# Mutating a minibinder against bacterial glutamate dehydrogenase

The target, taken from a bacterial NAD-specific glutamate dehydrogenase: MNVEELNPFKNVQKIIKKTCEDLNLSESVYELIKEPARVLEVNIPVKMDDGSIKVFKGYRSQHNNSIGATKGGVRFHQNVNLDEVKALSIWMTFKCAIANLPFGGGKGGIIVDPKTLSKGELERLSRGYVDKLYEIIGEDIDIPAPDVNTNGEIIAWMADEYNKAFKTK

The starting design, an 86-residue minibinder: SNLIKPGYDEAKWEAFMDKFEAKGEELVKEYPNETLDSVAEKNKKVLKSMDYKAFFNLDEVAKVFGSVDKFFNLFSFLVVATYKKR

A model of the two together, with the target as the first chain:
Amino acid sequence: MNVEELNPFKNVQKIIKKTCEDLNLSESVYELIKEPARVLEVNIPVKMDDGSIKVFKGYRSQHNNSIGATKGGVRFHQNVNLDEVKALSIWMTFKCAIANLPFGGGKGGIIVDPKTLSKGELERLSRGYVDKLYEIIGEDIDIPAPDVNTNGEIIAWMADEYNKAFKTK
Amino acid sequence: SNLIKPGYDEAKWEAFMDKFEAKGEELVKEYPNETLDSVAEKNKKVLKSMDYKAFFNLDEVAKVFGSVDKFFNLFSFLVVATYKKR
């Protein structure tokens, strides 16, 4: 396989294309799955403990929702990038398909070193992420889950914020 | 399709998948200057050393992908391609 090693999303696309060809699947199948159905890039303003405002960049990729909601983790890490998030959402689709689970793949991330944040700042960041995304997440659309440097508490903050945002629309 | 045996232990499957992903990411970091093909071949050896027979319906895997080896190639390559970054 001759793949481009600098871009994980392009590498994954090449592998999928080769697989579709080897399985004699139509070109339409590859076209439908080669790109995420939806990708959002958001800027998240957070009031820091010292009163200043920092803006954090976040992403959510929803690869394929043809069989149900998308599902996948949210990573907090300073090396998060969009191509990685997109590639991981495709990998999530593959993992769910192998296990015959009724989900498509999703993945999100925030560019942050969480060790530099207080618990309060981390909560405000987590809630801010949802405030930017609430219209396109939820148990019937896209289900965030823990991943690198996130956990049940962070997901609980996100779920609580989702419920508040949904009530105000 | 039914690529995973019916009645599989979900917790053990999740642990298996987590371990395989972590090993693939580790290999990419350990061998940053090797081609993805070379790293994927190392990851395929990792997969073969793991208890994959406890989970995969190998007859169905061979039916869908043409051979178990072709599936192992895809599975191993996709993980390392996903995690390759600089």
């Amino acid at each position: 396989m001759n793949v481009e090693e600098l871009n994980p999303f392009k590498n994954v696309q090449k592998i999928i294309k080769k697989t579709c060809e080897d399985l004699n699947l139509s070109e339409s199948v590859y076209e439908l799955i080669k790109e995420p159905a939806r990708v959002l890039e958001v800027n998240i303003p957070v009031k820091m403990d010292d009163g200043s405002i920092k803006v954090f960049k976040g992403y959510r990729s929803q690869h394929n929702n043809s069989i149900g909601a998308t599902k996948g983790g949210v990573r907090f890490h300073q090396n998060v990038n969009l191509d990685e998030v997109k590639a991981l959402s495709i990998w999530m689709t593959f993992k769910c398909a192998i296990a015959n689970l009724p989900f498509g793949g999703g993945k999100g991330g925030i560019i942050v070193d969480p060790k530099t944040l207080s618990k309060g700042e981390l909560e405000r960041l987590s809630r801010g992420y949802v405030d930017k995304l609430y219209e396109i997440i939820g148990e019937d659309i896209d289900i965030p889950a823990p991943d690198v440097n996130t956990n049940g508490e962070i997901i609980a903050w996100m779920a609580d914020e989702y419920n508040k945002a949904f009530k105000t629309k | 399709s039914n690529l995973i045996k019916p009645g599989y232990d979900e917790a053990k499957w999740e642990a298996f998948m987590d371990k395989f992903e972590a090993k693939g990411e580790e290999l990419v970091k350990e061998y940053p200057n090797e081609t993805l093909d070379s790293v994927a071949e190392k990851n395929k050896k990792v997969l073969k050393s793991m208890d994959y027979k406890a989970f995969f319906n190998l007859d169905e895997v061979a039916k869908v992908f043409g051979s178990v080896d072709k599936f192992f190639n895809l599975f191993s390559f996709l993980v390392v391609a996903t995690y390759k970054k600089r």

The site was mostly helical. Target residues W91, F94 and I98 formed a hydrophobic surface that continued toward V12, I15 and L23, with polar N11 and T19 and charged E84 and K95 also at the interface. The binder laid its fourth helix across this surface, while its other helices and its terminal loops supplied further contacts.

All structures and effects on binding described here were computed, and none has been tested by experiment. Each candidate was made from the best design so far and compared with it.

1. The first candidate combined L78Y in the binder's fourth helix with K84N in its final loop, and computed binding stayed about level. Tyrosine touched target V12, I15, W91 and F94, just as leucine had. K84 had only grazed target P8, whereas N84 hydrogen-bonded to the backbone of target E5. Elsewhere, binder T82 reached target W91 and binder L74 lost target F94. The gains and losses may have cancelled, and neither mutation was kept.

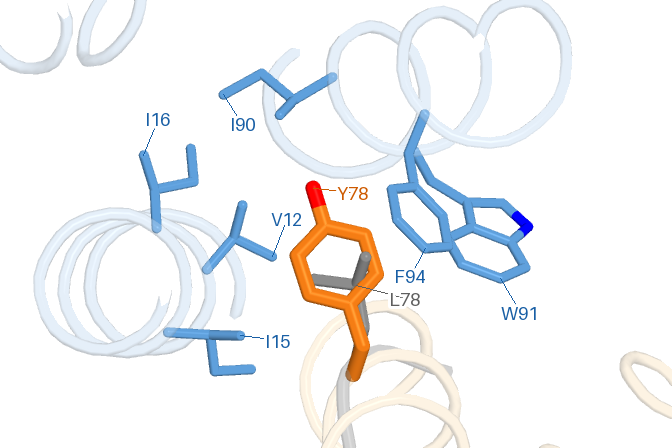
L78Y among target V12, I15, W91 and F94, with the old side chain in gray, the new one in orange and target residues in blue. Here and below, any dashes link polar atoms that lie close in one sampled model; a bond that most other predictions lack is treated as absent in the text.

2. A81L, in the fourth helix, sent computed binding sharply down. The alanine had sat in light contact with target P8, N11, V12 and I15. With leucine, the binder could not be placed reliably on the target, so its new contacts are unknown. A likely reading is that the helix passed too close to the target here to fit a bulky, branched side chain. Alanine stayed.

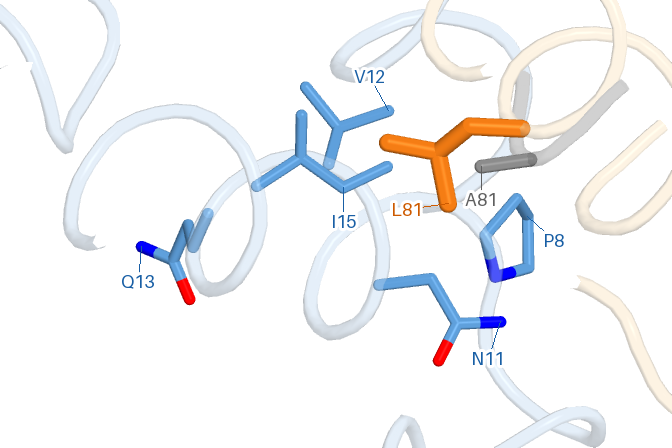
A81L laid onto the earlier design's pose, beside target P8, N11, V12, Q13 and I15.

3. With F75M, also in the fourth helix, the candidate ranked higher and became the best design so far. Phenylalanine had rested against target W91, F94 and I98, while methionine kept only F94. However, binder W13 now reached target A99, and binder F71 reached target F94. The slimmer, more flexible side chain may have let these other residues settle against the target, making up for its own lost contacts.

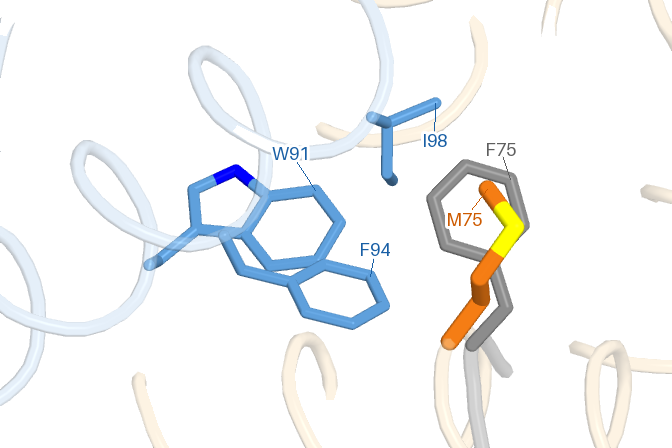
F75M with target W91, F94 and I98.

4. V80I lengthened a fourth-helix side chain by one carbon and was predicted to be advantageous, so it was carried forward. Neither valine nor isoleucine made a consistent contact with the target, and the interface does not explain the gain. Isoleucine generally suits helices better than valine and might also improve packing within the binder.

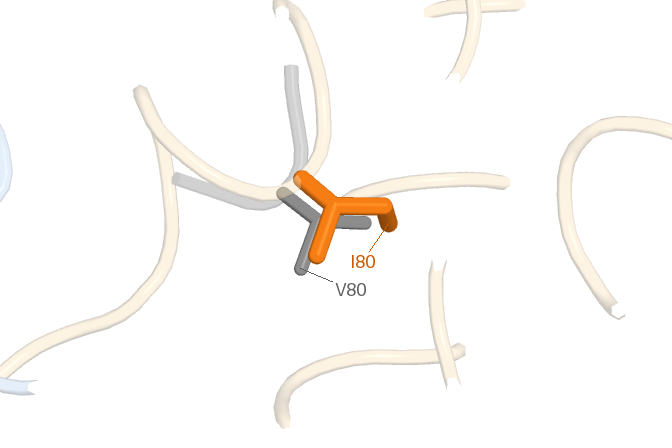
V80I on the binder, with no target residue near enough to be drawn.

5. Computed binding went up with I4L, in the binder's N-terminal loop, and the mutation was kept. Isoleucine had touched target I98, and leucine held that contact while extending to target A99. These side chains have the same size and similar hydrophobicity, so the benefit probably came from shape, with leucine branching farther from the backbone.

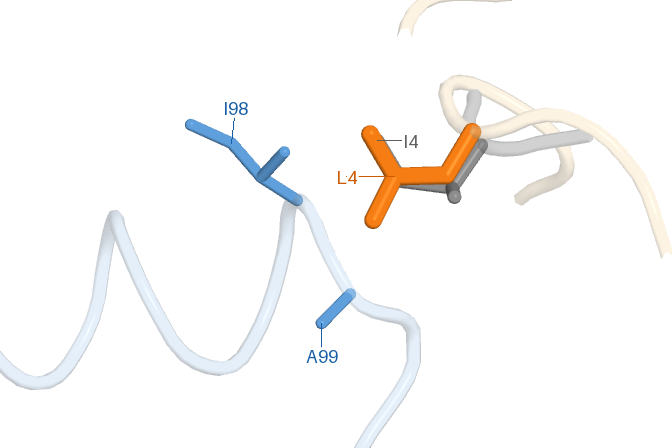
I4L next to target I98 and A99.

6. K84M, in the final loop, was predicted to be tolerated, with no clear gain. Lysine had brushed target P8, and methionine brushed P8 and N11 without settling against either. Together with the earlier candidate containing asparagine here, this suggests that the position contributed little. The lysine was retained.

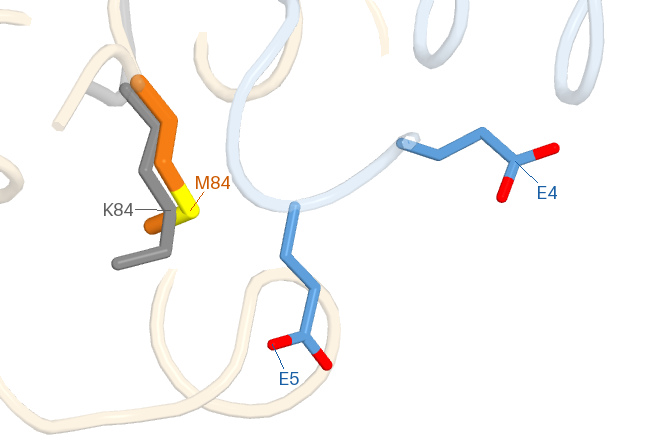
K84M near target E4 and E5.

7. The candidate carrying L36K, in the second helix, ranked far lower and was dropped. Lysine lay against target N11 as leucine had, but binder F77 lost its contact with target I15, while binder L78 gained one with target V12. These modest shifts do not fully explain so large a fall. One possibility is that the site partly shielded the lysine from water, which is costly for a charged group.

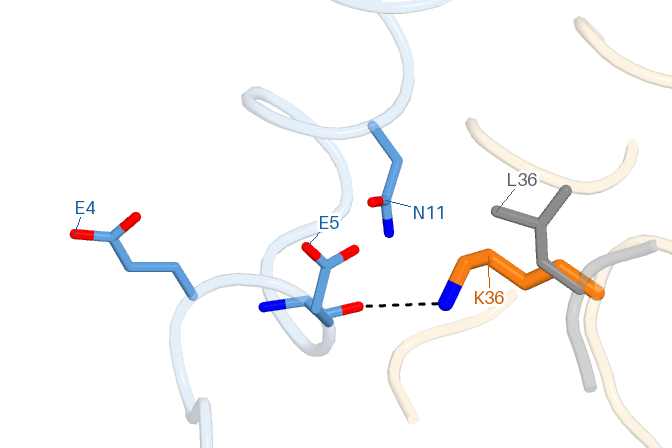
L36K with target E4, E5 and N11.

8. T35H, at the adjacent loop position, lowered computed binding. Threonine had made no lasting contact with the target, and histidine only skimmed target N2 and E4. Binder L36 picked up target M1, but the salt bridge from binder K85 to target E84 disappeared, as did the contact between binder R86 and target L6. Those losses at the binder's tail may have outweighed the additions, and threonine stayed.

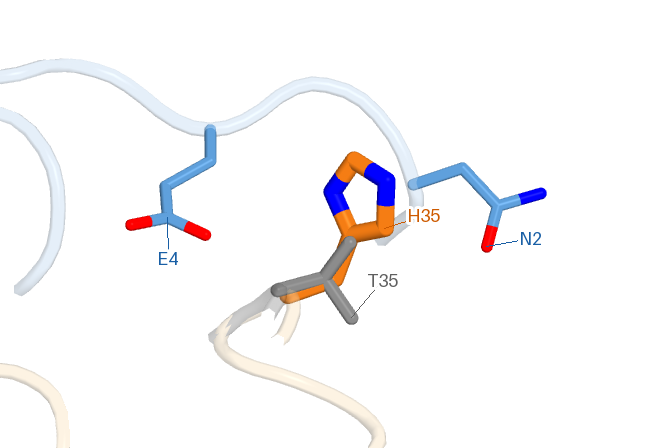
T35H beside target N2 and E4.

9. In the third helix, F65I left the ranking essentially unchanged. Phenylalanine had pressed against target L23, which the shorter isoleucine scarcely reached. Loosening this contact at no evident cost suggests that it was a minor part of the interface. The best design so far kept F65.

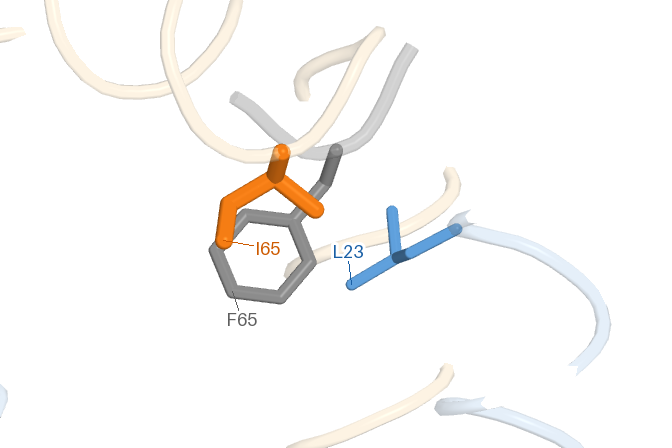
F65I with target L23.

10. F77Q and Y83K together replaced two aromatic residues in the fourth helix, and computed binding rose. Both were carried forward. Glutamine maintained the contact that phenylalanine had made with target I15. Lysine gave up tyrosine's contact with target L88 and sat near target R75, a pairing of positive charges that would normally be unfavorable. The contacts therefore offer no clear reason for the gain, and neither mutation can be credited alone.

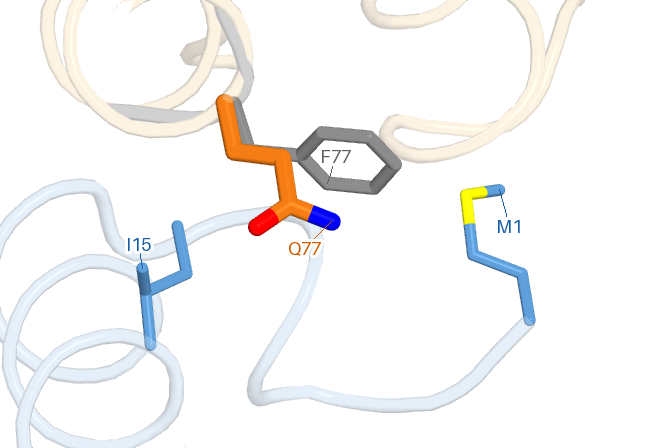
F77Q near target M1 and I15.

11. F71Y added a hydroxyl group to a ring in the fourth helix and was predicted to be severely damaging. Phenylalanine had touched target F94 and I98, but tyrosine touched only F94. Binder L3 also lost target I98, and binder E21 no longer packed against target K95. A hydroxyl needs water or another hydrogen-bond partner, and accommodating it on this hydrophobic patch probably disturbed the wider fit. The mutation was discarded.

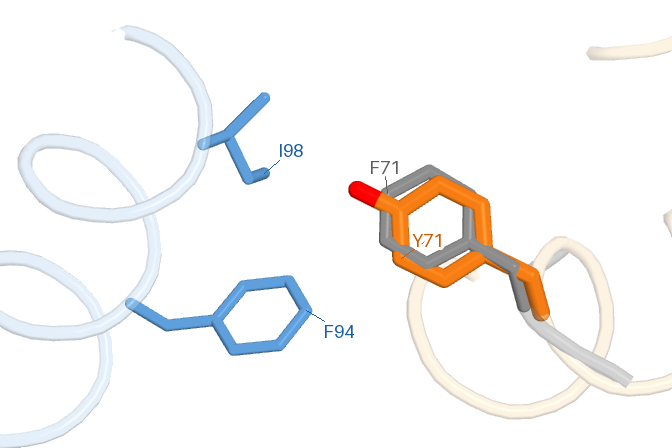
F71Y against target F94 and I98.

12. Pairing L36F in the second helix with F65R in the third gave a candidate that ranked much lower, and neither was kept. Position 36 exchanged target N11 for I15, while arginine made only glancing contact with target L23, where phenylalanine had rested. The binder shifted on the target, and its M75 reached target I98. Since position 65 had accepted isoleucine and position 36 had fared badly with lysine, the larger ring at 36 is a reasonable suspect. Arginine was never tried alone, though, and its charge could also have mattered.

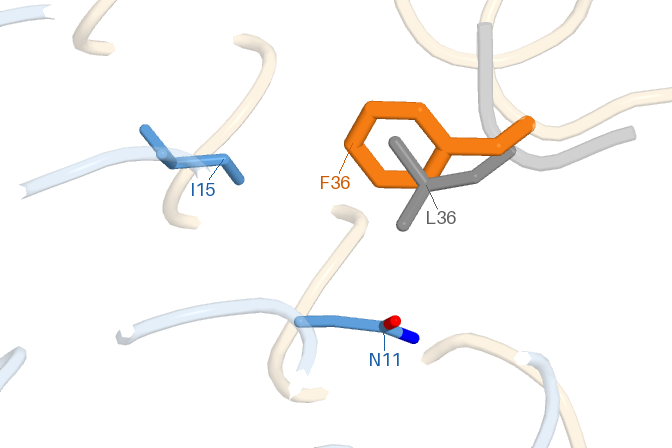
L36F with target N11 and I15.

13. L74Q and A81Q put two glutamines into the fourth helix, and computed binding fell steeply. L74 had lain against target T19 and F94, whereas Q74 hydrogen-bonded to T19 and lost F94. A81 had by now been nestled against target N11 and V12, while Q81 hydrogen-bonded to N11 and touched I15. Binder M75 gained target I98 and binder L78 gained target V12, but binder L36 lost target N11. The new hydrogen bonds apparently did not repay lost hydrophobic packing at 74, crowding at 81, or both. The pair was set aside.

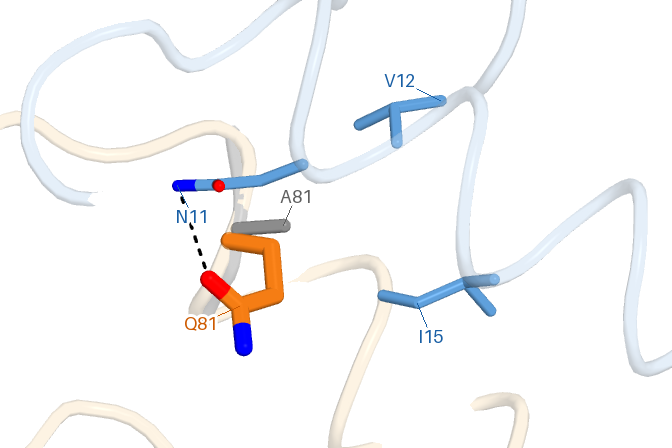
A81Q among target N11, V12 and I15.

14. Q77W returned an aromatic ring to the fourth helix and ranked far below the best design so far. Both glutamine and tryptophan contacted target I15, so the contacts leave the drop unexplained. Phenylalanine had occupied this position in earlier designs, which hints that tryptophan's greater bulk was the difficulty. Glutamine remained.

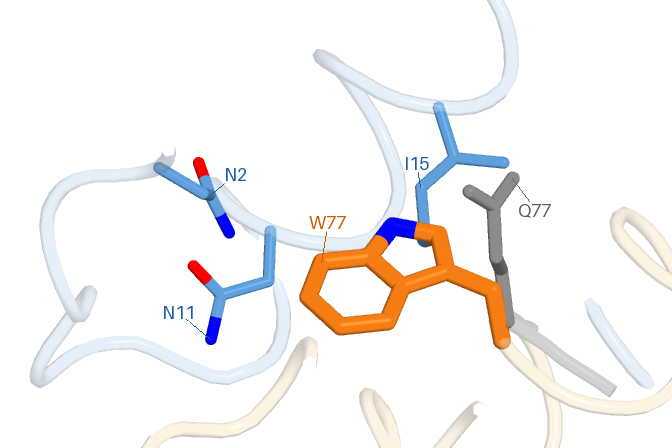
Q77W beside target N2, N11 and I15.

15. E21A, in the first helix, was predicted to be highly damaging and was not adopted. Glutamate had packed against target W91 and K95, forming a hydrogen bond with the former and a salt bridge with the latter. Alanine made no steady contact at all. Binder D18 formed its own salt bridge to target K95, but pairing that charge was apparently no substitute for everything E21 had done.

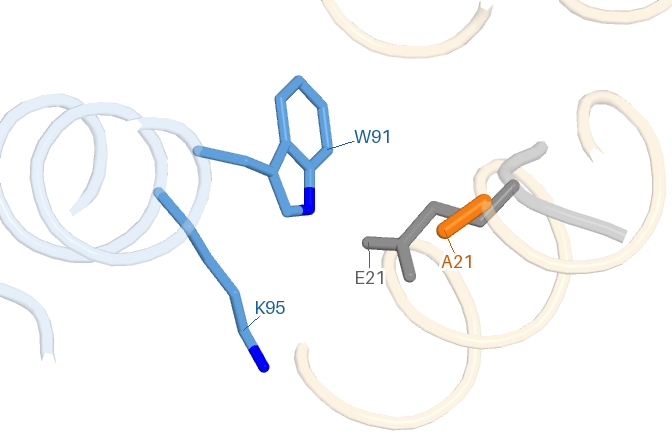
E21A with target W91 and K95.

The best design overall carried I4L, F75M, F77Q, V80I and Y83K. It ranked far higher than the start, and its interface was predicted with confidence.

Its sequence: SNLLKPGYDEAKWEAFMDKFEAKGEELVKEYPNETLDSVAEKNKKVLKSMDYKAFFNLDEVAKVFGSVDKFFNLMSQLVIATKKKR

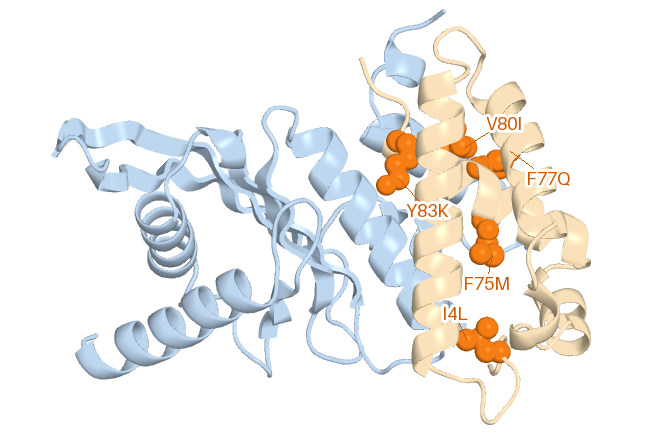
The whole final complex, with the target in pale blue, the binder in pale orange and side chains that differ from the start as orange spheres.

Against this target, the predictions favor hydrophobic cover over W91, F94 and I98. In the best design, binder F71, L74, L78 and V79 provided it from the fourth helix, helped by W13 and M17 in the first helix and L3 and L4 in the N-terminal loop. Fit appeared to matter more than size: phenylalanine was preferred to tyrosine at 71, methionine to phenylalanine at 75, and leucine to isoleucine at 4.

Among polar contacts, the predictions most clearly favor glutamate at binder position 21, where it can reach both target W91 and K95. The salt bridge from binder K85 to target E84 may help too, on less direct evidence. Near target N11, V12 and I15, they favor a small alanine at binder position 81 and leucine at 36. Glutamine at 77 was favored together with lysine at 83, and isoleucine at 80 helped without steady target contact. Binder positions 65 and 84 had some latitude.

The changes to avoid, by these predictions, are added bulk at binder position 81, tryptophan at 77, a hydroxyl on the ring at 71, lysine at 36, histidine at 35 and trimming E21 to alanine. New hydrogen bonds did not by themselves signal better computed binding.